Engineer: The target is 4-hydroxy-4-methyl-2-oxoglutarate aldolase from a Porticoccaceae bacterium: MRSTPDLCDDYTLDSRVLDSLFFNFGGFTSFSGQLVTVKCFEDNSKLKELVASSGDGRVIVVDGGASKRCAYLGGQIALEACRNGWQGFVVNGYVRDVDELSEINIGIKALGSYPKKTNRLGAGEANVLISFAGVSFQPGDHLYSDNNGIIVTSKYLI

The starting minibinder is: MTLEELSAEDDPEVLAKGVFMVSDRMSSEEARRFLDRLLEFGPPDGPNDPRAAVIAELRRRAR

The predicted pose of the binder on its target:
């Protein structure tokens, strides 16, 4: 993957840059893929369902509403995602098990850590338009993330 | 929840949660309506109140 500054330089008009709110938690500090979306509030049921399916090198973008009352994923979900071929997550929300996450071969960008998990009551929605951090995410868009930031585009960038 | 069901909701946290789940599909006018409704309950109780983030999102959509 080329660096996000280099991609922005070559694809200025196509690159949409997320607000600088996210920290690295996973073992990969650089990751990319075609994105799928989850919209949920304090319930990670749909995220867990999606992670259980084949990732095919894709990235999951989770709009958890930036809730500060729970963590949307931890070590178990991240390990399952790694095993199922997911490249990473971008979470508008919090995560847990951060020492464990750092040892898993997957990208994780999130707002921070929080030790309590969500409820699992079957709520949430997958593969819908979501918006956060100044960007809209359409399922099938391409996401590129590294230590410089996160960009989204409708085009595959080389 | 449907927009009609949300319009009748009297619990501000339940309303905010439901509005969040459908916010990406709202028109500017719908966003203004639900923003005004949430503000009628008074300000959020603190930084961890989920209403704060939803109010901010609705302000952006209502513009």
């Amino acid at each position: 993957m080329r660096s996000t500054p280099d991609l922005c330089d070559d694809y200025t008009l196509d690159s949409r840059v997320l607000d600088s709110l996210f920290f690295n938690f996973g073992g990969f500090t650089s990751f990319s893929g075609q994105l799928v979306t989850v919209k949920c509030f304090e319930d990670n049921s749909k995220l867990k369902e999606l992670v259980a399916s084949s990732g095919d090198g894709r990235v999951i973008v989770v709009d958890g509403g930036a809730s500060k009352r729970c963590a949307y994923l931890g070590g178990q979900i991240a390990l399952e995602a790694c095993r199922n071929g997911w490249q990473g997550f971008v979470v508008n929300g919090y995560v847990r098990d951060v020492d464990e996450l750092s040892e898993i071969n997957i990208g994780i960008k999130a707002l921070g850590s929080y030790p309590k998990k969500t409820n699992r009551l079957g709520a949430g929605e997958a593969n819908v338009l979501i918006s956060f951090a100044g960007v809209s995410f359409q399922p099938g868009d391409h996401l590129y993330s590294d230590n410089n930031g996160i960009i989204v585009t409708s085009k595959y960038l080389i | 929840m449907t927009l009609e069901e949300l319009s009748a909701e009297d619990d501000p946290e339940v309303l905010a949660k439901g509005v969040f789940m459908v916010s990406d599909r709202m028109s500017s006018e719908e966003a203004r309506r639900f923003l005004d409704r949430l503000l009628e309950f008074g300000p959020p109780d603190g930084p961890n109140d989920p209403r704060a983030a939803v109010i901010a999102e609705l302000r952006r959509r209502a513009r």

Analyst: However plausible they seem, all structures and binding effects here are predictions, not measurements.

Engineer: What does the binder replacement E13W do to predicted binding?

Analyst: It is about unchanged. Neither glutamate nor tryptophan at this helix 2 position gives a reliable binding arrangement, so the starting design remains the current lead.

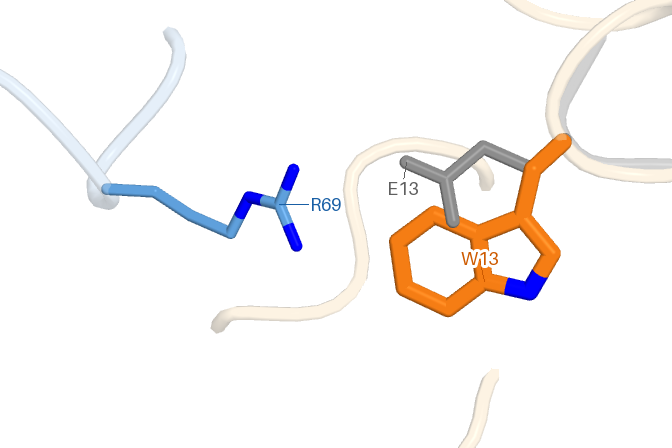
E13W near target Arg69, with the old side chain gray, the new one orange and target residues blue. Here and below, any dashes link polar atoms that lie close in one sampled model; the text goes by what most predictions agree on, which may be fewer bonds.

Engineer: How does K17H/P50A compare with the current lead in predicted affinity?

Analyst: It outperforms the lead, and both replacements carry forward. The binder now settles into place: His17 in helix 2 rests against target Phe41, while loop residue Ala50 grazes target Phe41 and Arg69. Histidine's ring may suit that aromatic surface, but this step cannot separate the replacements.

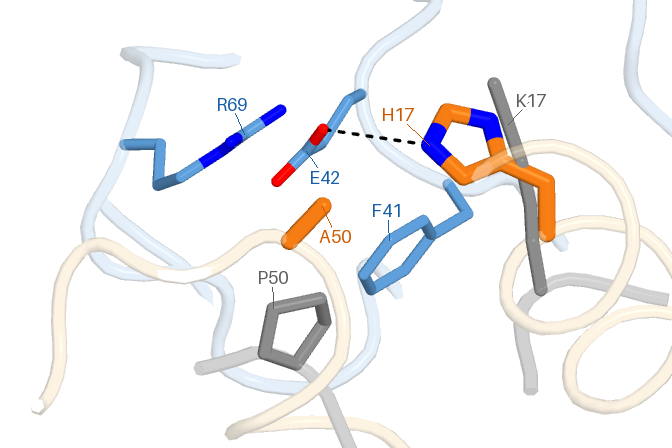
K17H/P50A with target Phe41, Glu42 and Arg69.

Engineer: Does H17Y/A50F retain less predicted affinity?

Analyst: Yes, far less. The binder no longer docks convincingly. Both positions border target Phe41, so the larger side chains may crowd it.

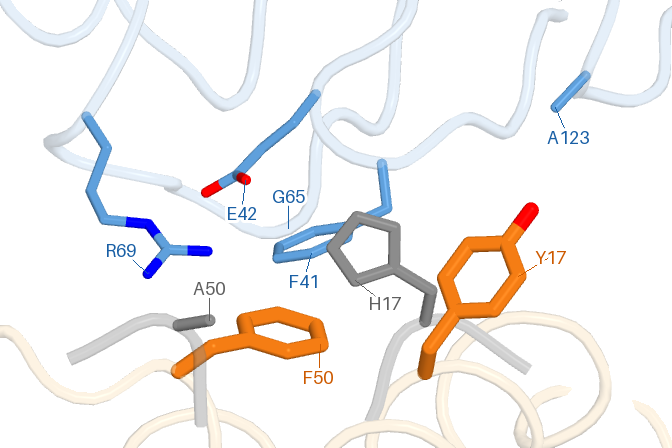
H17Y/A50F with target residues including Phe41 and Arg69.

Engineer: Does modelled binding get worse or better with A52F/A53S?

Analyst: Much better, most likely, making this the current lead. In helix 4, Ser53 trades alanine's packing on target Phe41 for a hydrogen bond to the target's Gly65 backbone. Position 52 has no consistent contact before or after, while binder Pro47 gains packing against target Lys68. Either replacement could be responsible.

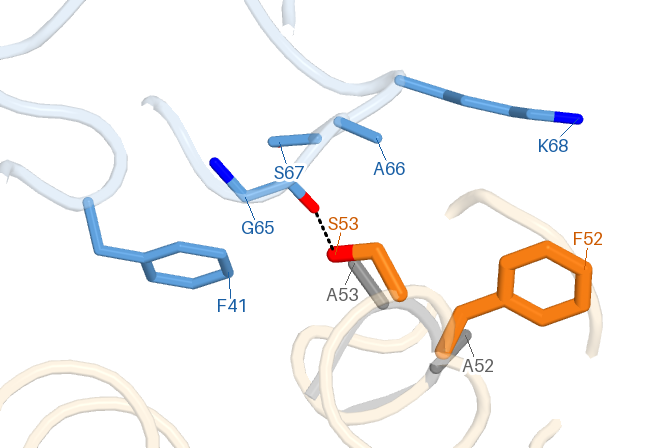
A52F/A53S with target residues including Phe41, Gly65 and Lys68.

Engineer: Predict the effect of N48A/S53R on complex formation.

Analyst: It is predicted to be strongly disfavoured, with no dependable placement. In the lead, the backbone of binder Asn48 bonds to target Arg69, and binder Ser53 to target Gly65. Alanine could keep a backbone bond, so bulky arginine is the likelier problem, though that is an inference.

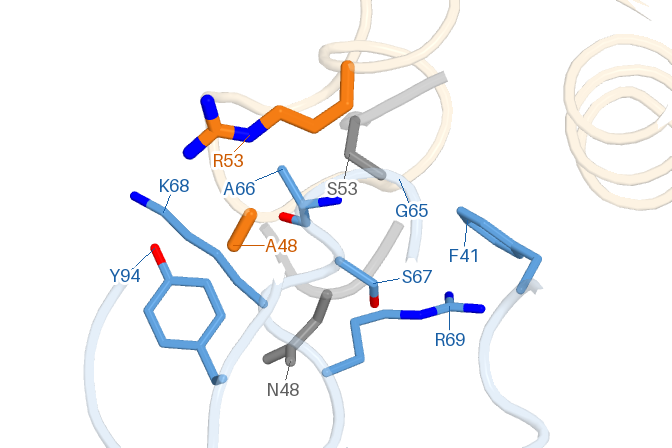
N48A/S53R with target residues including Gly65, Lys68 and Arg69.

Engineer: What consequence does S23Y have for binding?

Analyst: Predicted binding becomes much weaker. Binder Ser23 hydrogen-bonds to target Lys39, and with tyrosine the complex loses its definition. The site probably accommodates a small hydroxyl group better than one carried on a large ring.

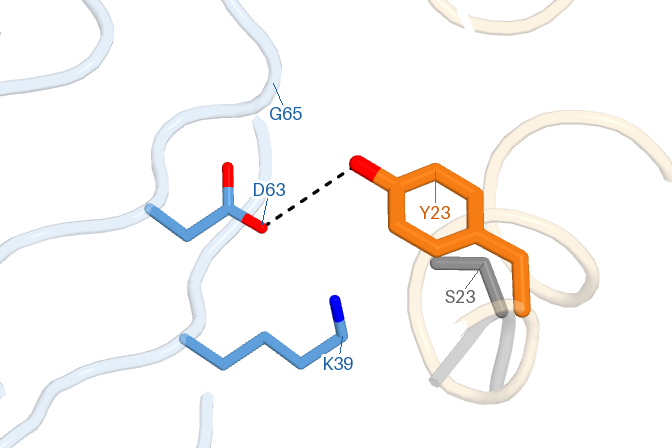
S23Y with target Lys39, Asp63 and Gly65.

Engineer: How does F20W/S53A compare with the current lead?

Analyst: Its computed affinity falls far short, and no clear binding mode remains. Binder Phe20 nestles among target Lys39, Cys40, Phe41, Asp63, Gly64 and Gly65, with its backbone bonded to that lysine. Tryptophan may overfill this space, although the step also removes binder Ser53's hydroxyl.

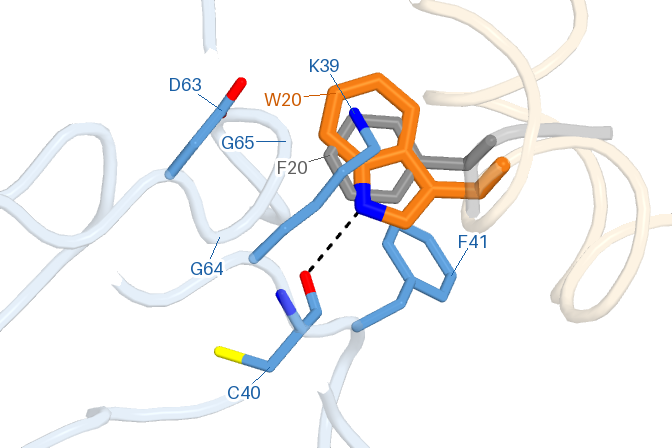
F20W with target Lys39 to Phe41 and Asp63 to Gly65.

Engineer: Does E13L retain less predicted affinity?

Analyst: Yes, it retains less. Binder Glu13 forms a salt bridge with target Arg69, whereas leucine finds no lasting partner. Losing that attraction seems to outweigh any relief from the nearby negative charge of target Glu42.

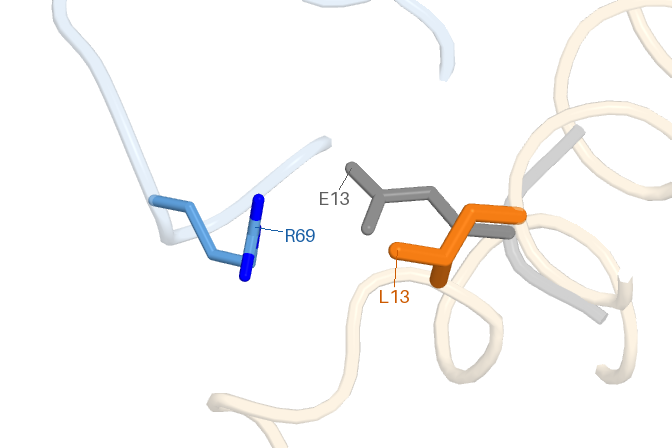
E13L with target Arg69.

Engineer: Is modelled binding worse or better with S23D/R61K?

Analyst: Much worse, most likely. Binder Asp23 turns a hydrogen bond with target Lys39 into a salt bridge, and Lys61 exchanges arginine's proximity to that positive charge for a hydrogen bond to target Ser131. However, binder Phe20 loses target Gly64, and binder Asp24 loses its bond to Ser131's backbone. Attractive new pairings may thus disturb their neighbours.

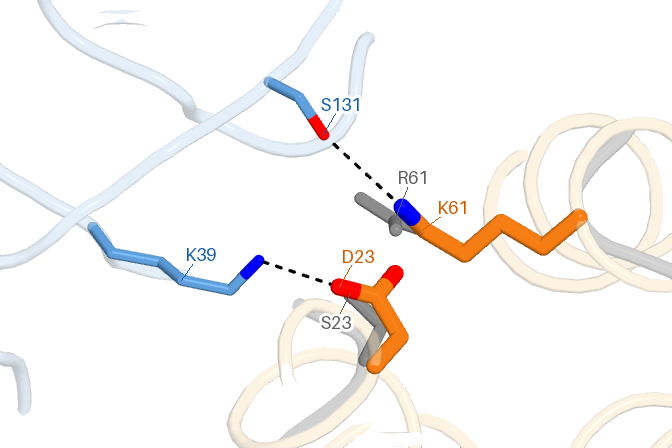
S23D/R61K with target Lys39 and Ser131.

Engineer: What do you predict for complex formation with V54I?

Analyst: It is expected to be disfavoured. Both side chains lean on target Phe41, but binder Glu13 loses its salt bridge to target Arg69 and its proximity to Glu42, while binder Phe20 loses target Cys40. The extra carbon may nudge the binder out of position.

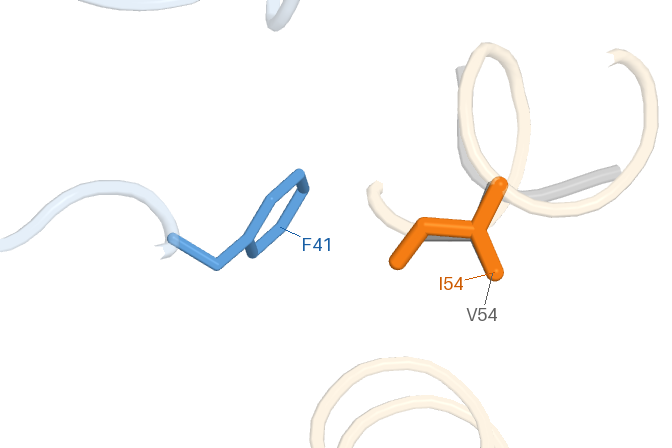
V54I with target Phe41.

Engineer: What does P47L do to binding?

Analyst: Predicted binding becomes weaker. Proline and leucine both lie against target Lys68, so the contacts don't explain it. Proline's rigidity may help shape the binder's loop.

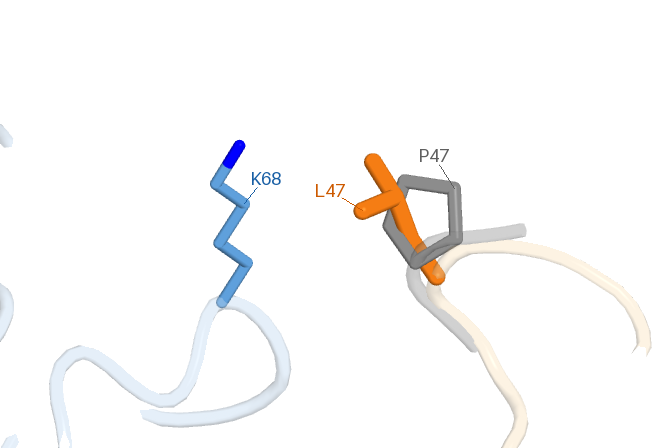
P47L with target Lys68.

Engineer: How does N48D/S53A compare in predicted affinity?

Analyst: It closely matches the current lead, which stays. Binder Asp48 keeps the backbone bond to target Arg69, and Ala53 swaps the bond to target Gly65 for packing on target Phe41. Serine's hydroxyl therefore looks dispensable, unless the aspartate compensates.

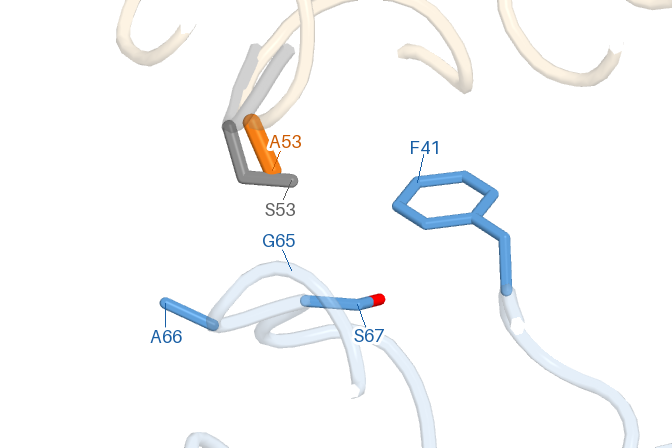
S53A with target Phe41, Gly65, Ala66 and Ser67.

Engineer: Is R25K/F52L expected to retain less affinity?

Analyst: Yes, much less. Binder Arg25 forms a salt bridge with target Glu125, which lysine hardly reaches. Binder Met21 also loses that glutamate, and binder Pro47 loses target Lys68. Neither residue at 52 makes consistent contact here, so arginine's reach, indirect support from phenylalanine, or both may matter.

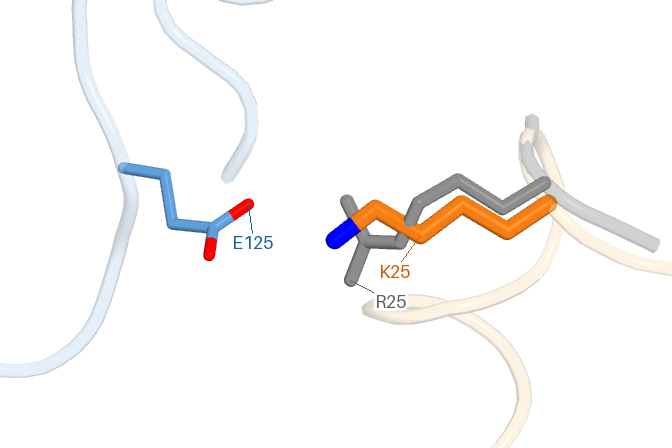
R25K with target Glu125.

Engineer: Does predicted binding get worse or better with F20V/M21F?

Analyst: Far worse, most likely, and the binder's position becomes uncertain. Beside Phe20, binder Met21 lies across target Lys39, Cys40, Gly124 and Glu125. Valine may underfill the phenylalanine site, while a rigid ring may fit poorly where flexible methionine sits.

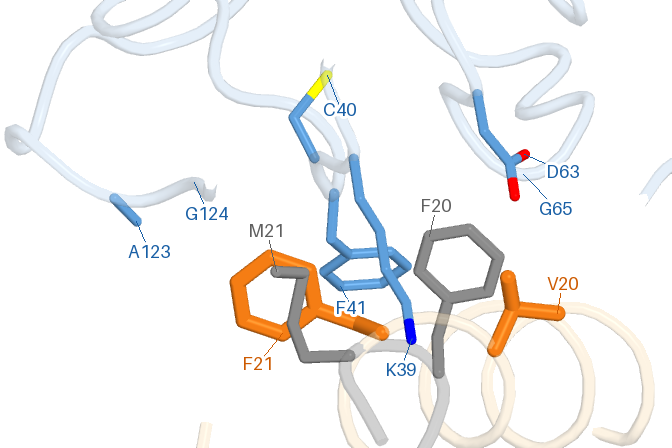
F20V/M21F with target residues including Lys39, Cys40, Phe41 and Gly124.

Engineer: Predict how D24Y/S53F affects complex formation.

Analyst: It is predicted to be heavily disfavoured, without a trustworthy arrangement. Binder Asp24, although near target Asp63's like charge, forms a salt bridge with target Lys39, touches Ile130 and bonds to Ser131's backbone. Tyrosine removes the charge, and either new ring could cause crowding.

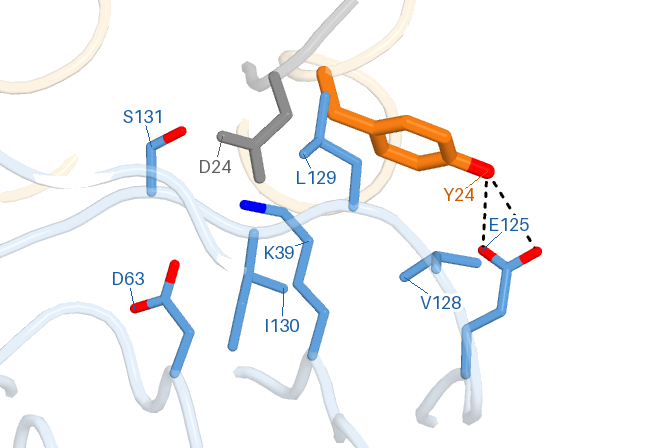
D24Y with target residues including Lys39, Asp63, Ile130 and Ser131.

Engineer: What consequence does N48Q have?

Analyst: Predicted binding becomes stronger, and this becomes the current lead. Binder Gln48 keeps the backbone bond to target Arg69 and adds hydrogen bonds to target Tyr114 and the backbone of Lys68. Its extra methylene probably brings the amide within reach.

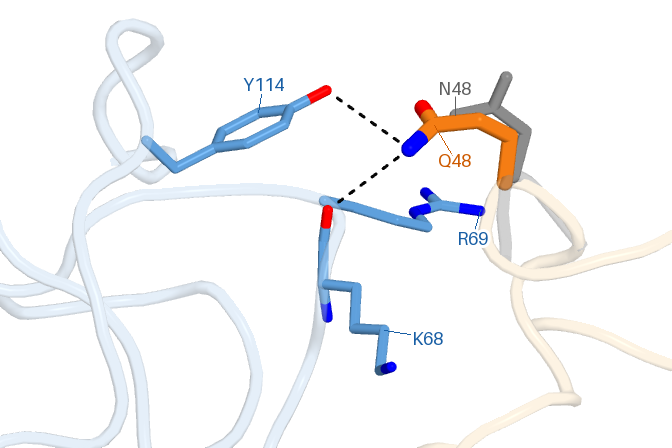
N48Q with target Lys68, Arg69 and Tyr114.

Engineer: How does S53D/E57Q compare with that lead?

Analyst: It falls far short in predicted affinity. Binder Asp53 gives up the bond to target Gly65 for packing on Ala66 and a salt bridge with Lys68. Position 57 still only skims the target, now at Lys39 as well as Ser131. Binder Arg61 is no longer near target Lys39, but binder Gln48 loses target Tyr114, and binder Phe52 loses the packing on target Lys68 that it has in this lead. The new salt bridge may disrupt that region.

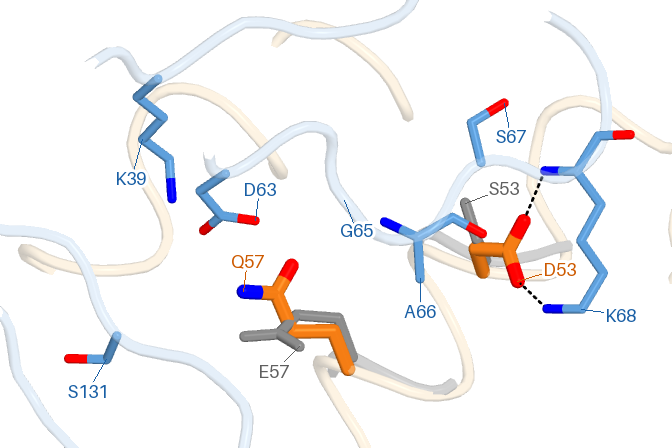
S53D/E57Q with target residues including Lys39, Gly65, Ala66, Lys68 and Ser131.

Engineer: Does A31L retain less computed affinity?

Analyst: Yes, it retains less. Neither side chain at this helix 3 position steadily touches the target, yet binder Phe20 loses target Cys40, and binder Gln48 loses its bond to target Lys68. Leucine may alter how the binder's helices fit together.

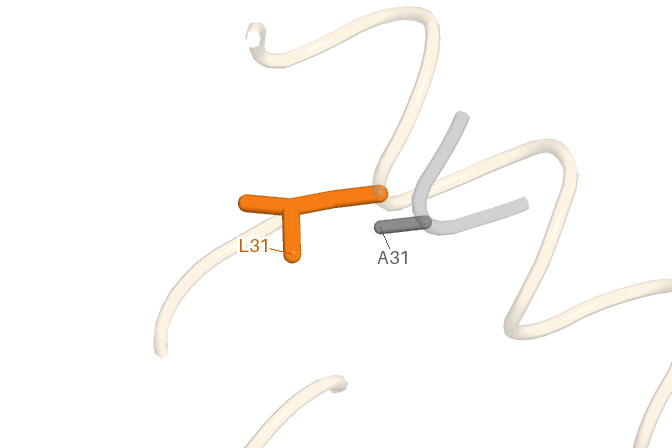
A31L, with no target residue close enough to be drawn.

Engineer: Is modelled binding worse or better with V19A/E57D?

Analyst: Better, most likely, and both replacements are kept. Position 19 has no regular target contact either way, and Asp57 drops glutamate's glancing contact with target Ser131. Binder Arg61 gains a hydrogen bond to that serine's backbone. The smaller side chains may let the helices settle differently, but neither can be credited alone.

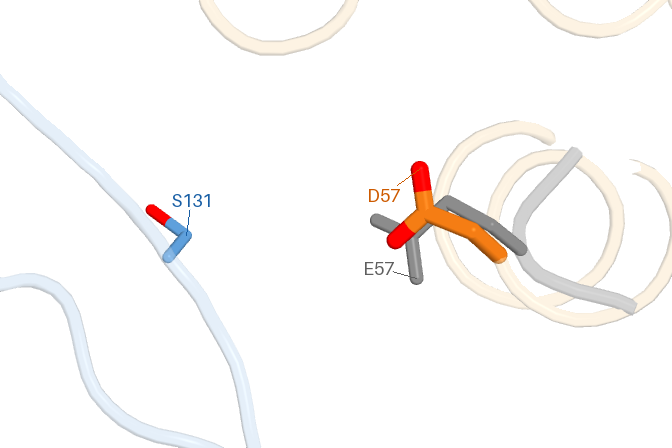
E57D with target Ser131.

Engineer: Which design is best overall?

Analyst: The one carrying K17H/V19A/N48Q/P50A/A52F/A53S/E57D, which has a confidently modelled interface and is predicted to bind far better than the start: MTLEELSAEDDPEVLAHGAFMVSDRMSSEEARRFLDRLLEFGPPDGPQDARFSVIADLRRRAR

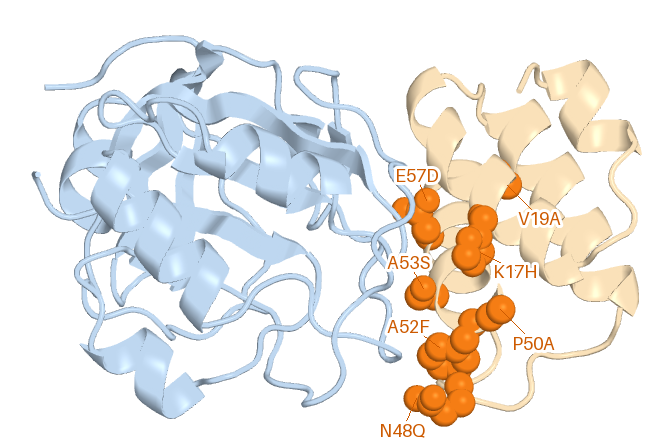
The whole final complex, with the target pale blue, the binder pale orange and side chains that differ from the start as orange spheres.

Engineer: What does this target want from a binder?

Analyst: The predictions favour a helix built around target Lys39 and Phe41. Binder His17, Phe20 and Met21 supply moderately sized rings and flexible packing. Small, polar Ser23 and acidic Asp24 engage the lysine, while long, basic Arg25 reaches target Glu125. Glutamate is preferred to leucine at binder position 13.

In the binder's loop, they favour rigid Pro47 against target Lys68 and Gln48's longer amide reaching target Tyr114. In helix 4, they favour aromatic Phe52, a small residue at 53, valine over isoleucine at 54, and Arg61 bonded to target Ser131.

They argue against added bulk at binder positions 23, 31 and 54. Paired replacements also caution, less directly, against large rings at 17, 21, 24, 50 and 53, resizing Phe20, and new salt bridges that come at the expense of neighbouring contacts.